The surface this nanobody covers has two parts: a run of beta strands, and a stretch where a short loop links two helices. It belongs to an exonuclease from Moraxellaceae, and the sequence here may be just one domain of that enzyme. In the starting model, the nanobody's CDR3 lies across the strands, while CDR1, CDR2 and part of the framework meet the helices and loop.

Target: MNFVTIDVETANSDVGSICQIGLAKYLNGKLIDTYSTLILPQTSFSRQNIEVHGITSSMVKDAPSMYDIYGQILKLGLS

Starting nanobody: QVQLQESGGGLVQAGGSLRLSCAASGTISSSDIMGWYRQAPGKEREFVATILNPTAADYADSVKGRFTISRDNAKNTVYLQMNSLKPEDTAVYYCAVLLITPFSERYWGQGTQVTVSS

Here is the predicted structure of the unmutated complex.
Amino acid sequence: MNFVTIDVETANSDVGSICQIGLAKYLNGKLIDTYSTLILPQTSFSRQNIEVHGITSSMVKDAPSMYDIYGQILKLGLS
Amino acid sequence: QVQLQESGGGLVQAGGSLRLSCAASGTISSSDIMGWYRQAPGKEREFVATILNPTAADYADSVKGRFTISRDNAKNTVYLQMNSLKPEDTAVYYCAVLLITPFSERYWGQGTQVTVSS
Repeated sequence: MNFVTIDVETANSDVGSICQIGLAKYLNGKLIDTYSTLILPQTSFSRQNIEVHGITSSMVKDAPSMYDIYGQILKLGLS
Repeated sequence: QVQLQESGGGLVQAGGSLRLSCAASGTISSSDIMGWYRQAPGKEREFVATILNPTAADYADSVKGRFTISRDNAKNTVYLQMNSLKPEDTAVYYCAVLLITPFSERYWGQGTQVTVSS
């Protein structure tokens, strides 16, 4: 079975507030490619979300935004 | 797999200090996140401190200015220096690691008891 898995952490309750992303691509059940990174979200961090995952604004200050990595996401999904 | 072993807990008088250590076995990179959480009896586990590198460390408001988190990547070890301890700091302290991998794996230690007497 061929598929890509996506795992994320979010900075707050907004589903678009991604601060960490992990992608894993499978071909015929075998893991063939991966990509993972911290993400600079467009919104602030809530204390509740920090308590769950431990990722803070200072850690993502120099991280790419989702905008910066769209090409890599599409490349994994298309290839 | 990552296994975490905390040490350094104990009984201390209010105003005192303790230093917690957490050694990780297994592969942890300098890009992974290490931290400390605590759980007092009858309460939910709460965030205490987290660290990526020396310029990216953060604390819960209740401990800021009293606690300092640090890590030694060569030893795969995270530390929590706890100064000016209060009875409210009494809890089991848990080490945590968040691996920044495609699977966002999180690991927890067994915990170490810190008891602050008045």

All structures here are computed, so every effect on binding is a prediction rather than a measurement. Residues are numbered sequentially along each chain, not by an antibody scheme. Each design mutates the template, meaning the best nanobody so far, and is compared with it.

The first mutation is A57V in CDR2, where alanine only grazes the target's Ser58. Predicted affinity decreases, and the model cannot place the variant with confidence. So faint an original contact does little to explain the loss. The starting nanobody remains the template.

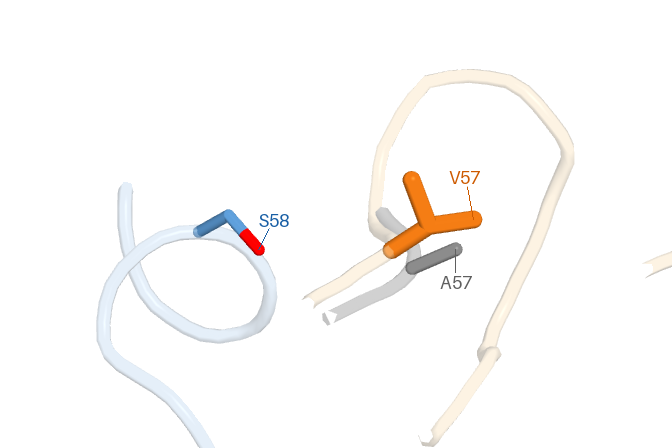
A57V near the target's Ser58, with the old side chain in gray, the new one in orange and the target in blue. In every panel, a dashed line is a polar contact in that particular model; only those that persist from model to model count as bonds in the text.

T50V changes a CDR2 threonine that hydrogen bonds to the backbone of the target's Gly54 and packs against both Gly54 and Met59. The modelled interaction gets weaker, with no reliable pose. Valine has nearly the shape of threonine but no hydroxyl, so the missing hydrogen bond is the likely cost.

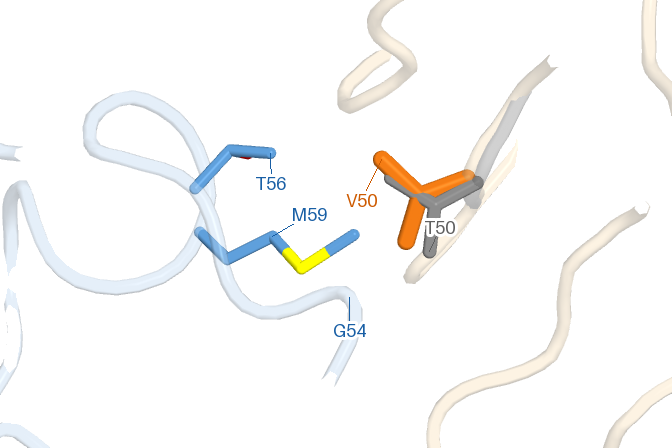
T50V, laid onto the template's pose, with the target's Gly54, Thr56 and Met59.

The next design pairs I33V with L52Y. Ile33, in CDR1, rests on the target's Ile55 and Met59, and Leu52, in CDR2, leans on the same methionine. The pair is predicted to impair binding severely, and no dependable complex emerges. Shortening one side chain while enlarging the other may spoil the hydrophobic fit around that methionine, though either change could be responsible.

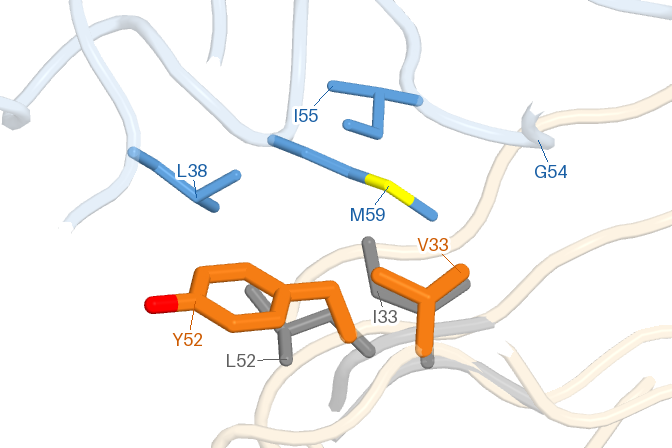
I33V and L52Y with the target's Leu38, Gly54, Ile55 and Met59.

T50F and I100W bring in two aromatic rings. Thr50 holds the target's Gly54 backbone, while Ile100, in CDR3, packs against the target's Gln20 and makes a backbone hydrogen bond to its Ser36. Predicted affinity falls sharply, and the binding position becomes uncertain. Phenylalanine cannot supply threonine's hydrogen bond, and either ring may be too bulky.

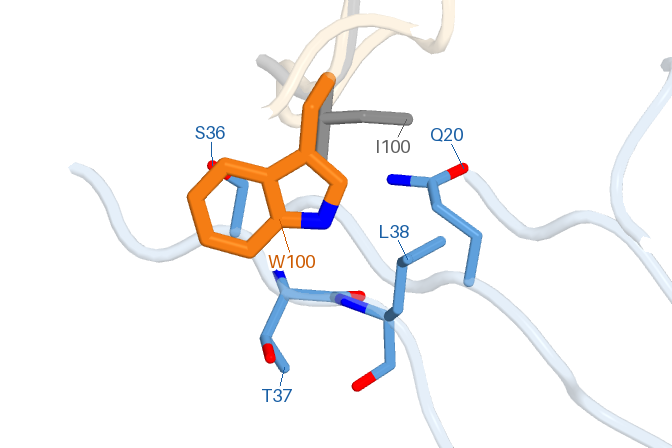
I100W, laid onto the template's pose, with the target's Gln20, Ser36, Thr37 and Leu38.

D58R comes together with S104N. Asp58, in CDR2, sits against the target's Thr56, and Ser104, in CDR3, hydrogen bonds to the target's Gln20. By the model, this design is far less likely to bind, and it finds no convincing pose. Reversing the charge at 58 is the more drastic change, but this design alone cannot separate the two.

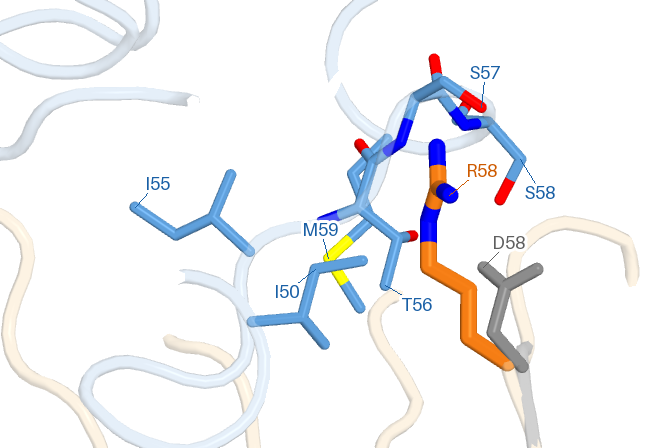
D58R, laid onto the template's pose, with target residues including Thr56, Ser58 and Met59.

D58S and L98D alter the aspartate touching the target's Thr56 and a CDR3 leucine touching its Ile55. The combination is computed to be strongly unfavorable, without a trustworthy pose. Aspartate at 98 would put a short, negative side chain where a longer carbon chain met the isoleucine, a plausible penalty. Losing the charge at 58 may also matter.

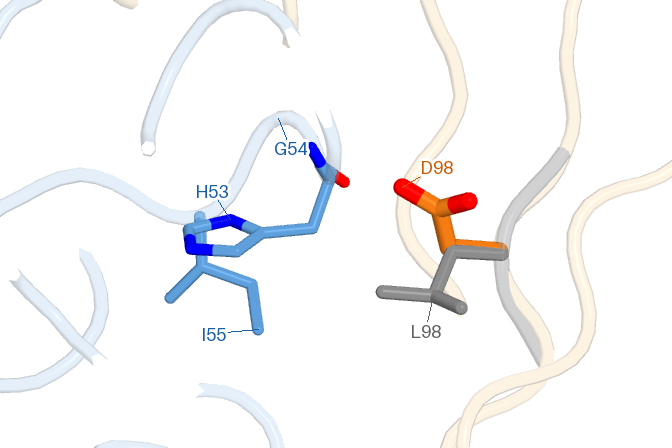
L98D, laid onto the template's pose, with the target's His53, Gly54 and Ile55.

L98P and T101Y both fall in CDR3. Leu98 contacts the target's Ile55, while Thr101 just brushes the target's Gln20, Gly22 and Ser36. Predicted affinity decreases, and the model settles on no clear arrangement. Proline could distort the loop, or tyrosine could crowd the strands.

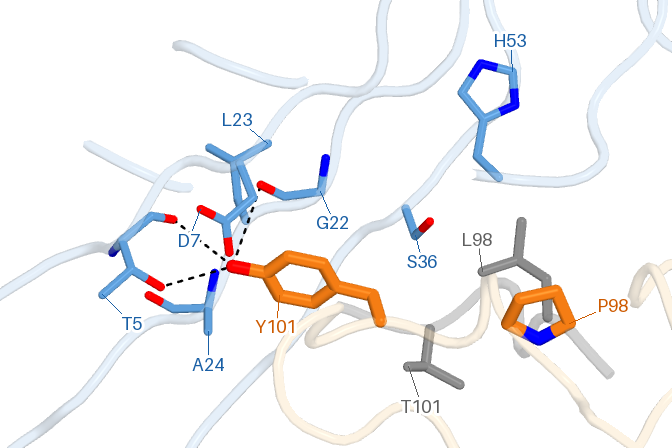
T101Y and L98P with target residues including Gly22, Ala24, Ser36 and His53.

T101G, on its own, removes that lightly touching threonine side chain. The modelled interaction gets stronger. The backbone of Gly101 now hydrogen bonds to the target's Gln20, and the backbone of Ser104 to the target's Asp7. In exchange, Ile100 loses its bond to the target's Ser36, and framework Phe47 leaves the target's Ile50. Glycine's small size and flexibility probably let CDR3 settle differently against the strands. This design becomes the template.

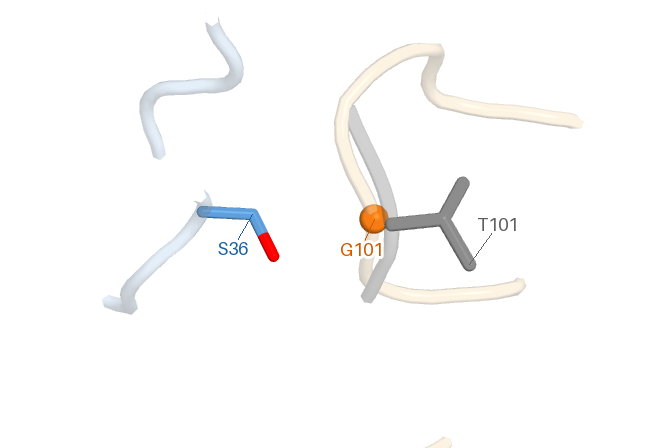
T101G beside the target's Ser36.

G101R and R106K come next. Gly101 has its backbone bond to the target's Gln20, while Arg106, also in CDR3, packs on the target's His53 and hydrogen bonds to the backbone of Val52 and His53 there. Predicted affinity drops steeply, leaving no well-defined complex. Arginine may not fit where glycine sat, and lysine lacks the broad guanidinium group that can reach neighboring carbonyls at once.

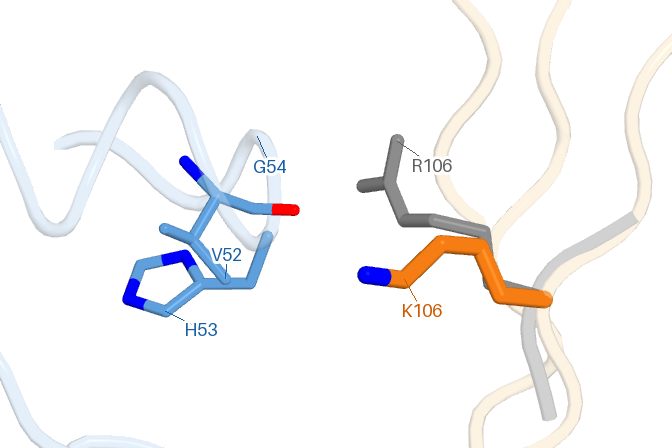
R106K, laid onto the template's pose, with the target's Val52, His53 and Gly54.

S104N returns, now alone. In this template, Ser104 bonds to the target's Gln20 and, through its backbone, to the target's Asp7. The mutation is predicted to improve binding. Asn104 packs against the target's Asp7 and Glu9, suggesting that a slightly larger polar group fills this acidic spot better. It also casts suspicion on D58R in the earlier pair, although that template still had Thr101. Asn104 joins Gly101 in the template.

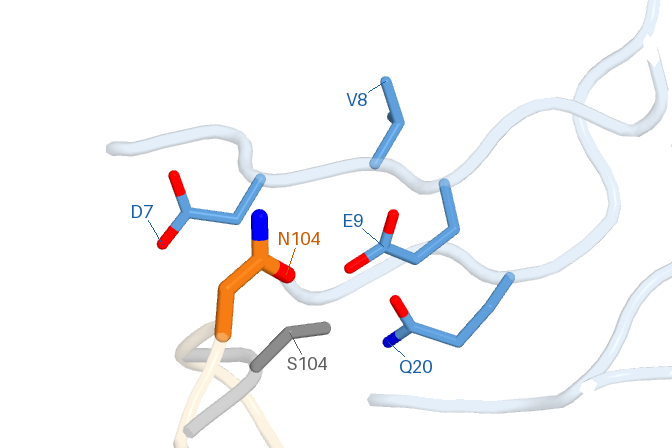
S104N with the target's Asp7, Val8, Glu9 and Gln20.

P102I replaces a CDR3 proline that rests on the target's Thr34. The modelled interaction gets much weaker. Yet Ile102 keeps that contact and reaches the target's Leu23 and Ala24, and framework residues Tyr37 and Phe47 gain packing. The losses lie along CDR3: Ile100, Phe103 and Asn104 stop packing against the target's Leu38, Ala24 and Asp7, respectively. Proline's rigid ring may hold the loop in a shape that serves its neighbors.

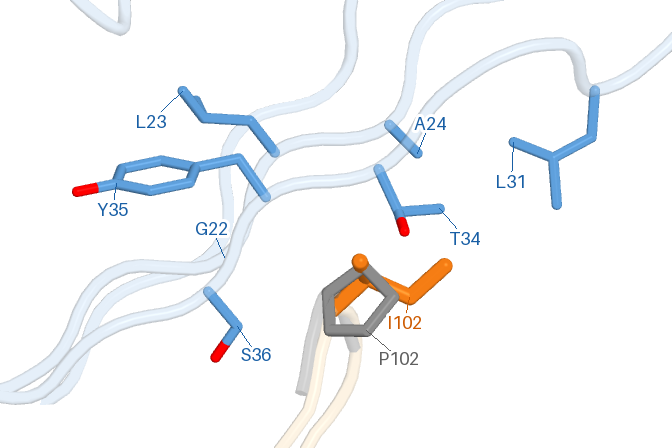
P102I with target residues including Leu23, Ala24 and Thr34.

N104G takes away the side chain lying against the target's Asp7 and Glu9. The change is computed to be highly unfavorable, and the pose is no longer reliable. With asparagine ahead of serine and glycine well behind asparagine, this position seems to need a polar side chain with some reach. Extra loop flexibility could also hurt.

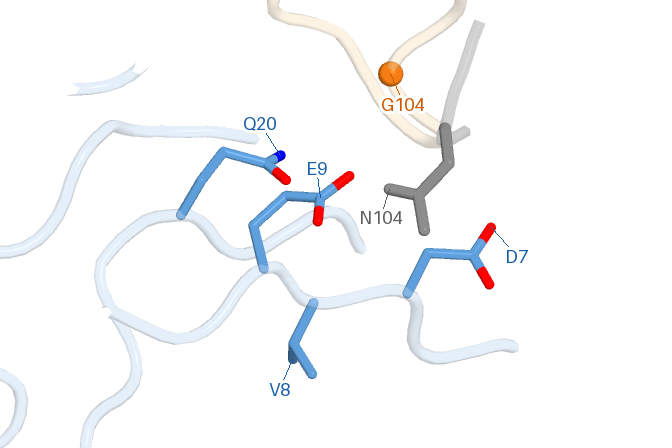
N104G, laid onto the template's pose, with the target's Asp7, Val8, Glu9 and Gln20.

I33K and I100R swap two isoleucines for positive residues. Ile33 contacts the target's Ile55 and Met59, and Ile100 now contacts its Gln20 and Leu38. The design is much less likely to bind, by the model, which cannot position it with any certainty. Both charges would land beside hydrophobic side chains, so either could be costly.

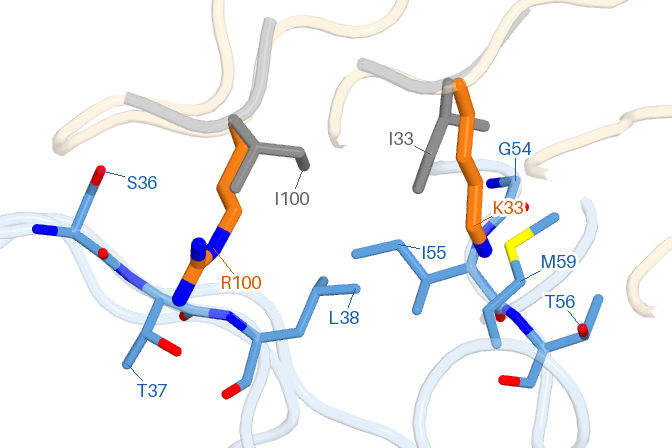
I33K and I100R, laid onto the template's pose, with target residues including Leu38, Ile55 and Met59.

A57T is combined with L98K. Ala57 hardly reaches the target's Ser58, and Leu98 packs against the target's His53 and Ile55. Predicted affinity increases. Thr57 stays marginal, while Lys98 keeps leucine's contacts and adds a salt bridge to the target's Glu9 and a hydrogen bond to its Gln20. Asn104 also bonds to that glutamine, as Gly101 lets go of it. Lysine looks like the main contributor, its carbon chain standing in for leucine and its tip reaching an acid, but neither mutation is tested alone. Both enter the template.

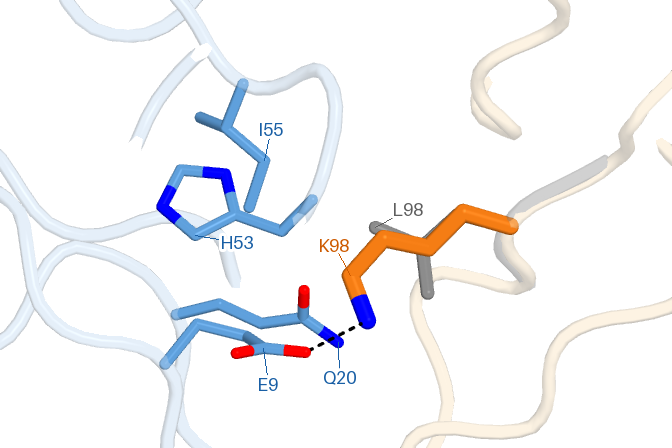
L98K with the target's Glu9, Gln20, His53 and Ile55.

T50S trims a methyl group from the threonine that bonds to the target's Gly54 and packs on its Met59. The mutation is predicted to impair binding. Ser50 only skims the target's Gly54, Thr56 and Met59, and the hydrogen bond is gone. Other contacts shuffle, including the loss of Asn104's bond to the target's Gln20. Together with the valine result, this suggests that threonine needs both groups: the hydroxyl to bond, and the methyl to pack and aim it.

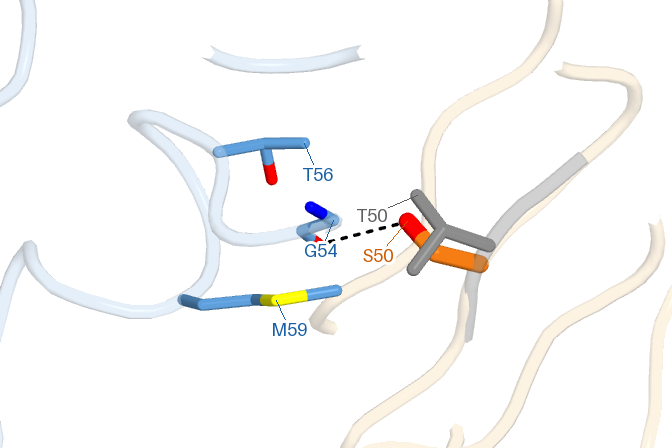
T50S with the target's Gly54, Thr56 and Met59.

S31N and Y59N change a CDR1 serine with no lasting target contact and a CDR2 tyrosine that just skirts the target's Arg47. Predicted affinity is essentially unchanged. Neither asparagine engages the target any more than the residue it replaces, and the template stays as it is.

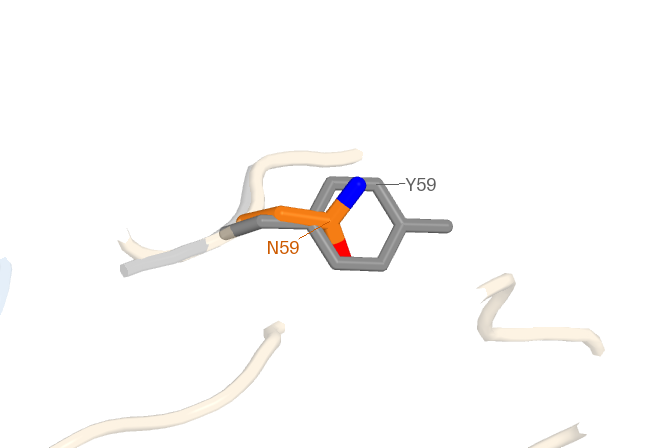
Y59N, with no target residue near enough to draw.

Y59N alone replaces the same tyrosine beside the target's Arg47. Again the modelled interaction is about as strong as before. Asn59 remains at the fringe of the interface, which probably explains the indifference, and the mutation is not kept.

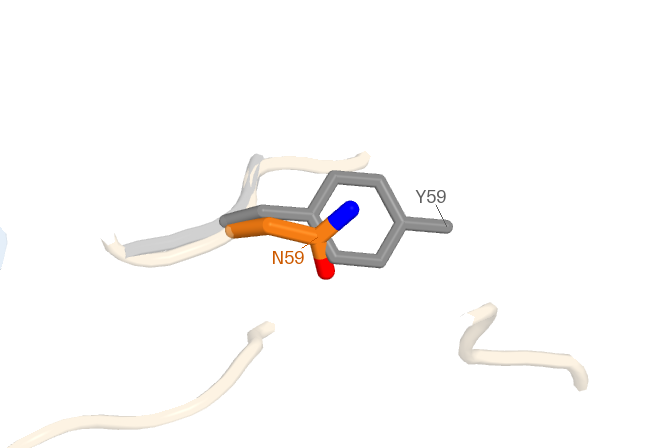
Y59N as a single mutation, with no target residue in drawing range.

The best design overall carries A57T, L98K, T101G and S104N. It is predicted to bind far better than the starting nanobody, and the model is confident about its interface.

Final nanobody: QVQLQESGGGLVQAGGSLRLSCAASGTISSSDIMGWYRQAPGKEREFVATILNPTATDYADSVKGRFTISRDNAKNTVYLQMNSLKPEDTAVYYCAVKLIGPFNERYWGQGTQVTVSS

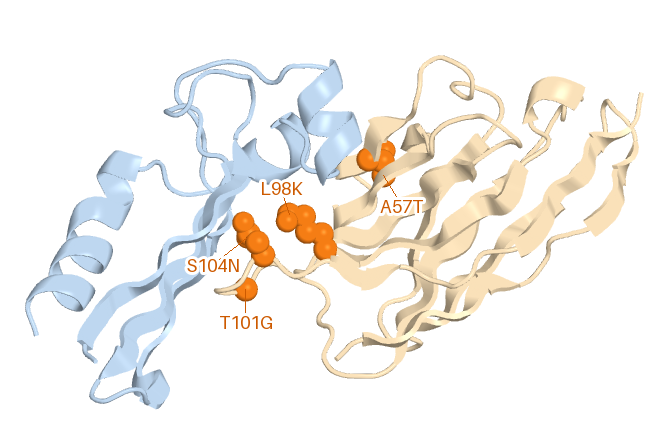
The final complex, with the target in pale blue, the nanobody in pale orange and the mutated side chains as orange spheres.

On the target's strands, the predictions favor a CDR3 that meets the polar cluster of Asp7, Glu9 and Gln20. That means a long, positive side chain at binder position 98 and an asparagine at 104, which in the final model also bonds to the backbone of the target's Val8. Between them, glycine at 101 and proline at 102 appear to shape the loop, while Ile100 packs on the target's Leu38 and Phe103 on its Ala24 and Leu31.

Along the helices and loop, the predictions favor keeping the binder's hydrophobic Ile33 and Leu52 against the target's Met59, and Thr50 bonded to the target's Gly54. The binder's Tyr37 and Arg106 hold the target's backbone around Val52, and its Asp58 forms a salt bridge with the target's Arg47. Binder positions 31 and 59 seem to matter little.

The clearest things to avoid, by the model, are valine or serine at 50, valine at 57, isoleucine at 102 and glycine at 104. Charges at 33 and 100, bulk at 100 and 101, aspartate or proline at 98 and the loss of Asp58 or Arg106 also look risky, though that evidence comes only from paired mutations.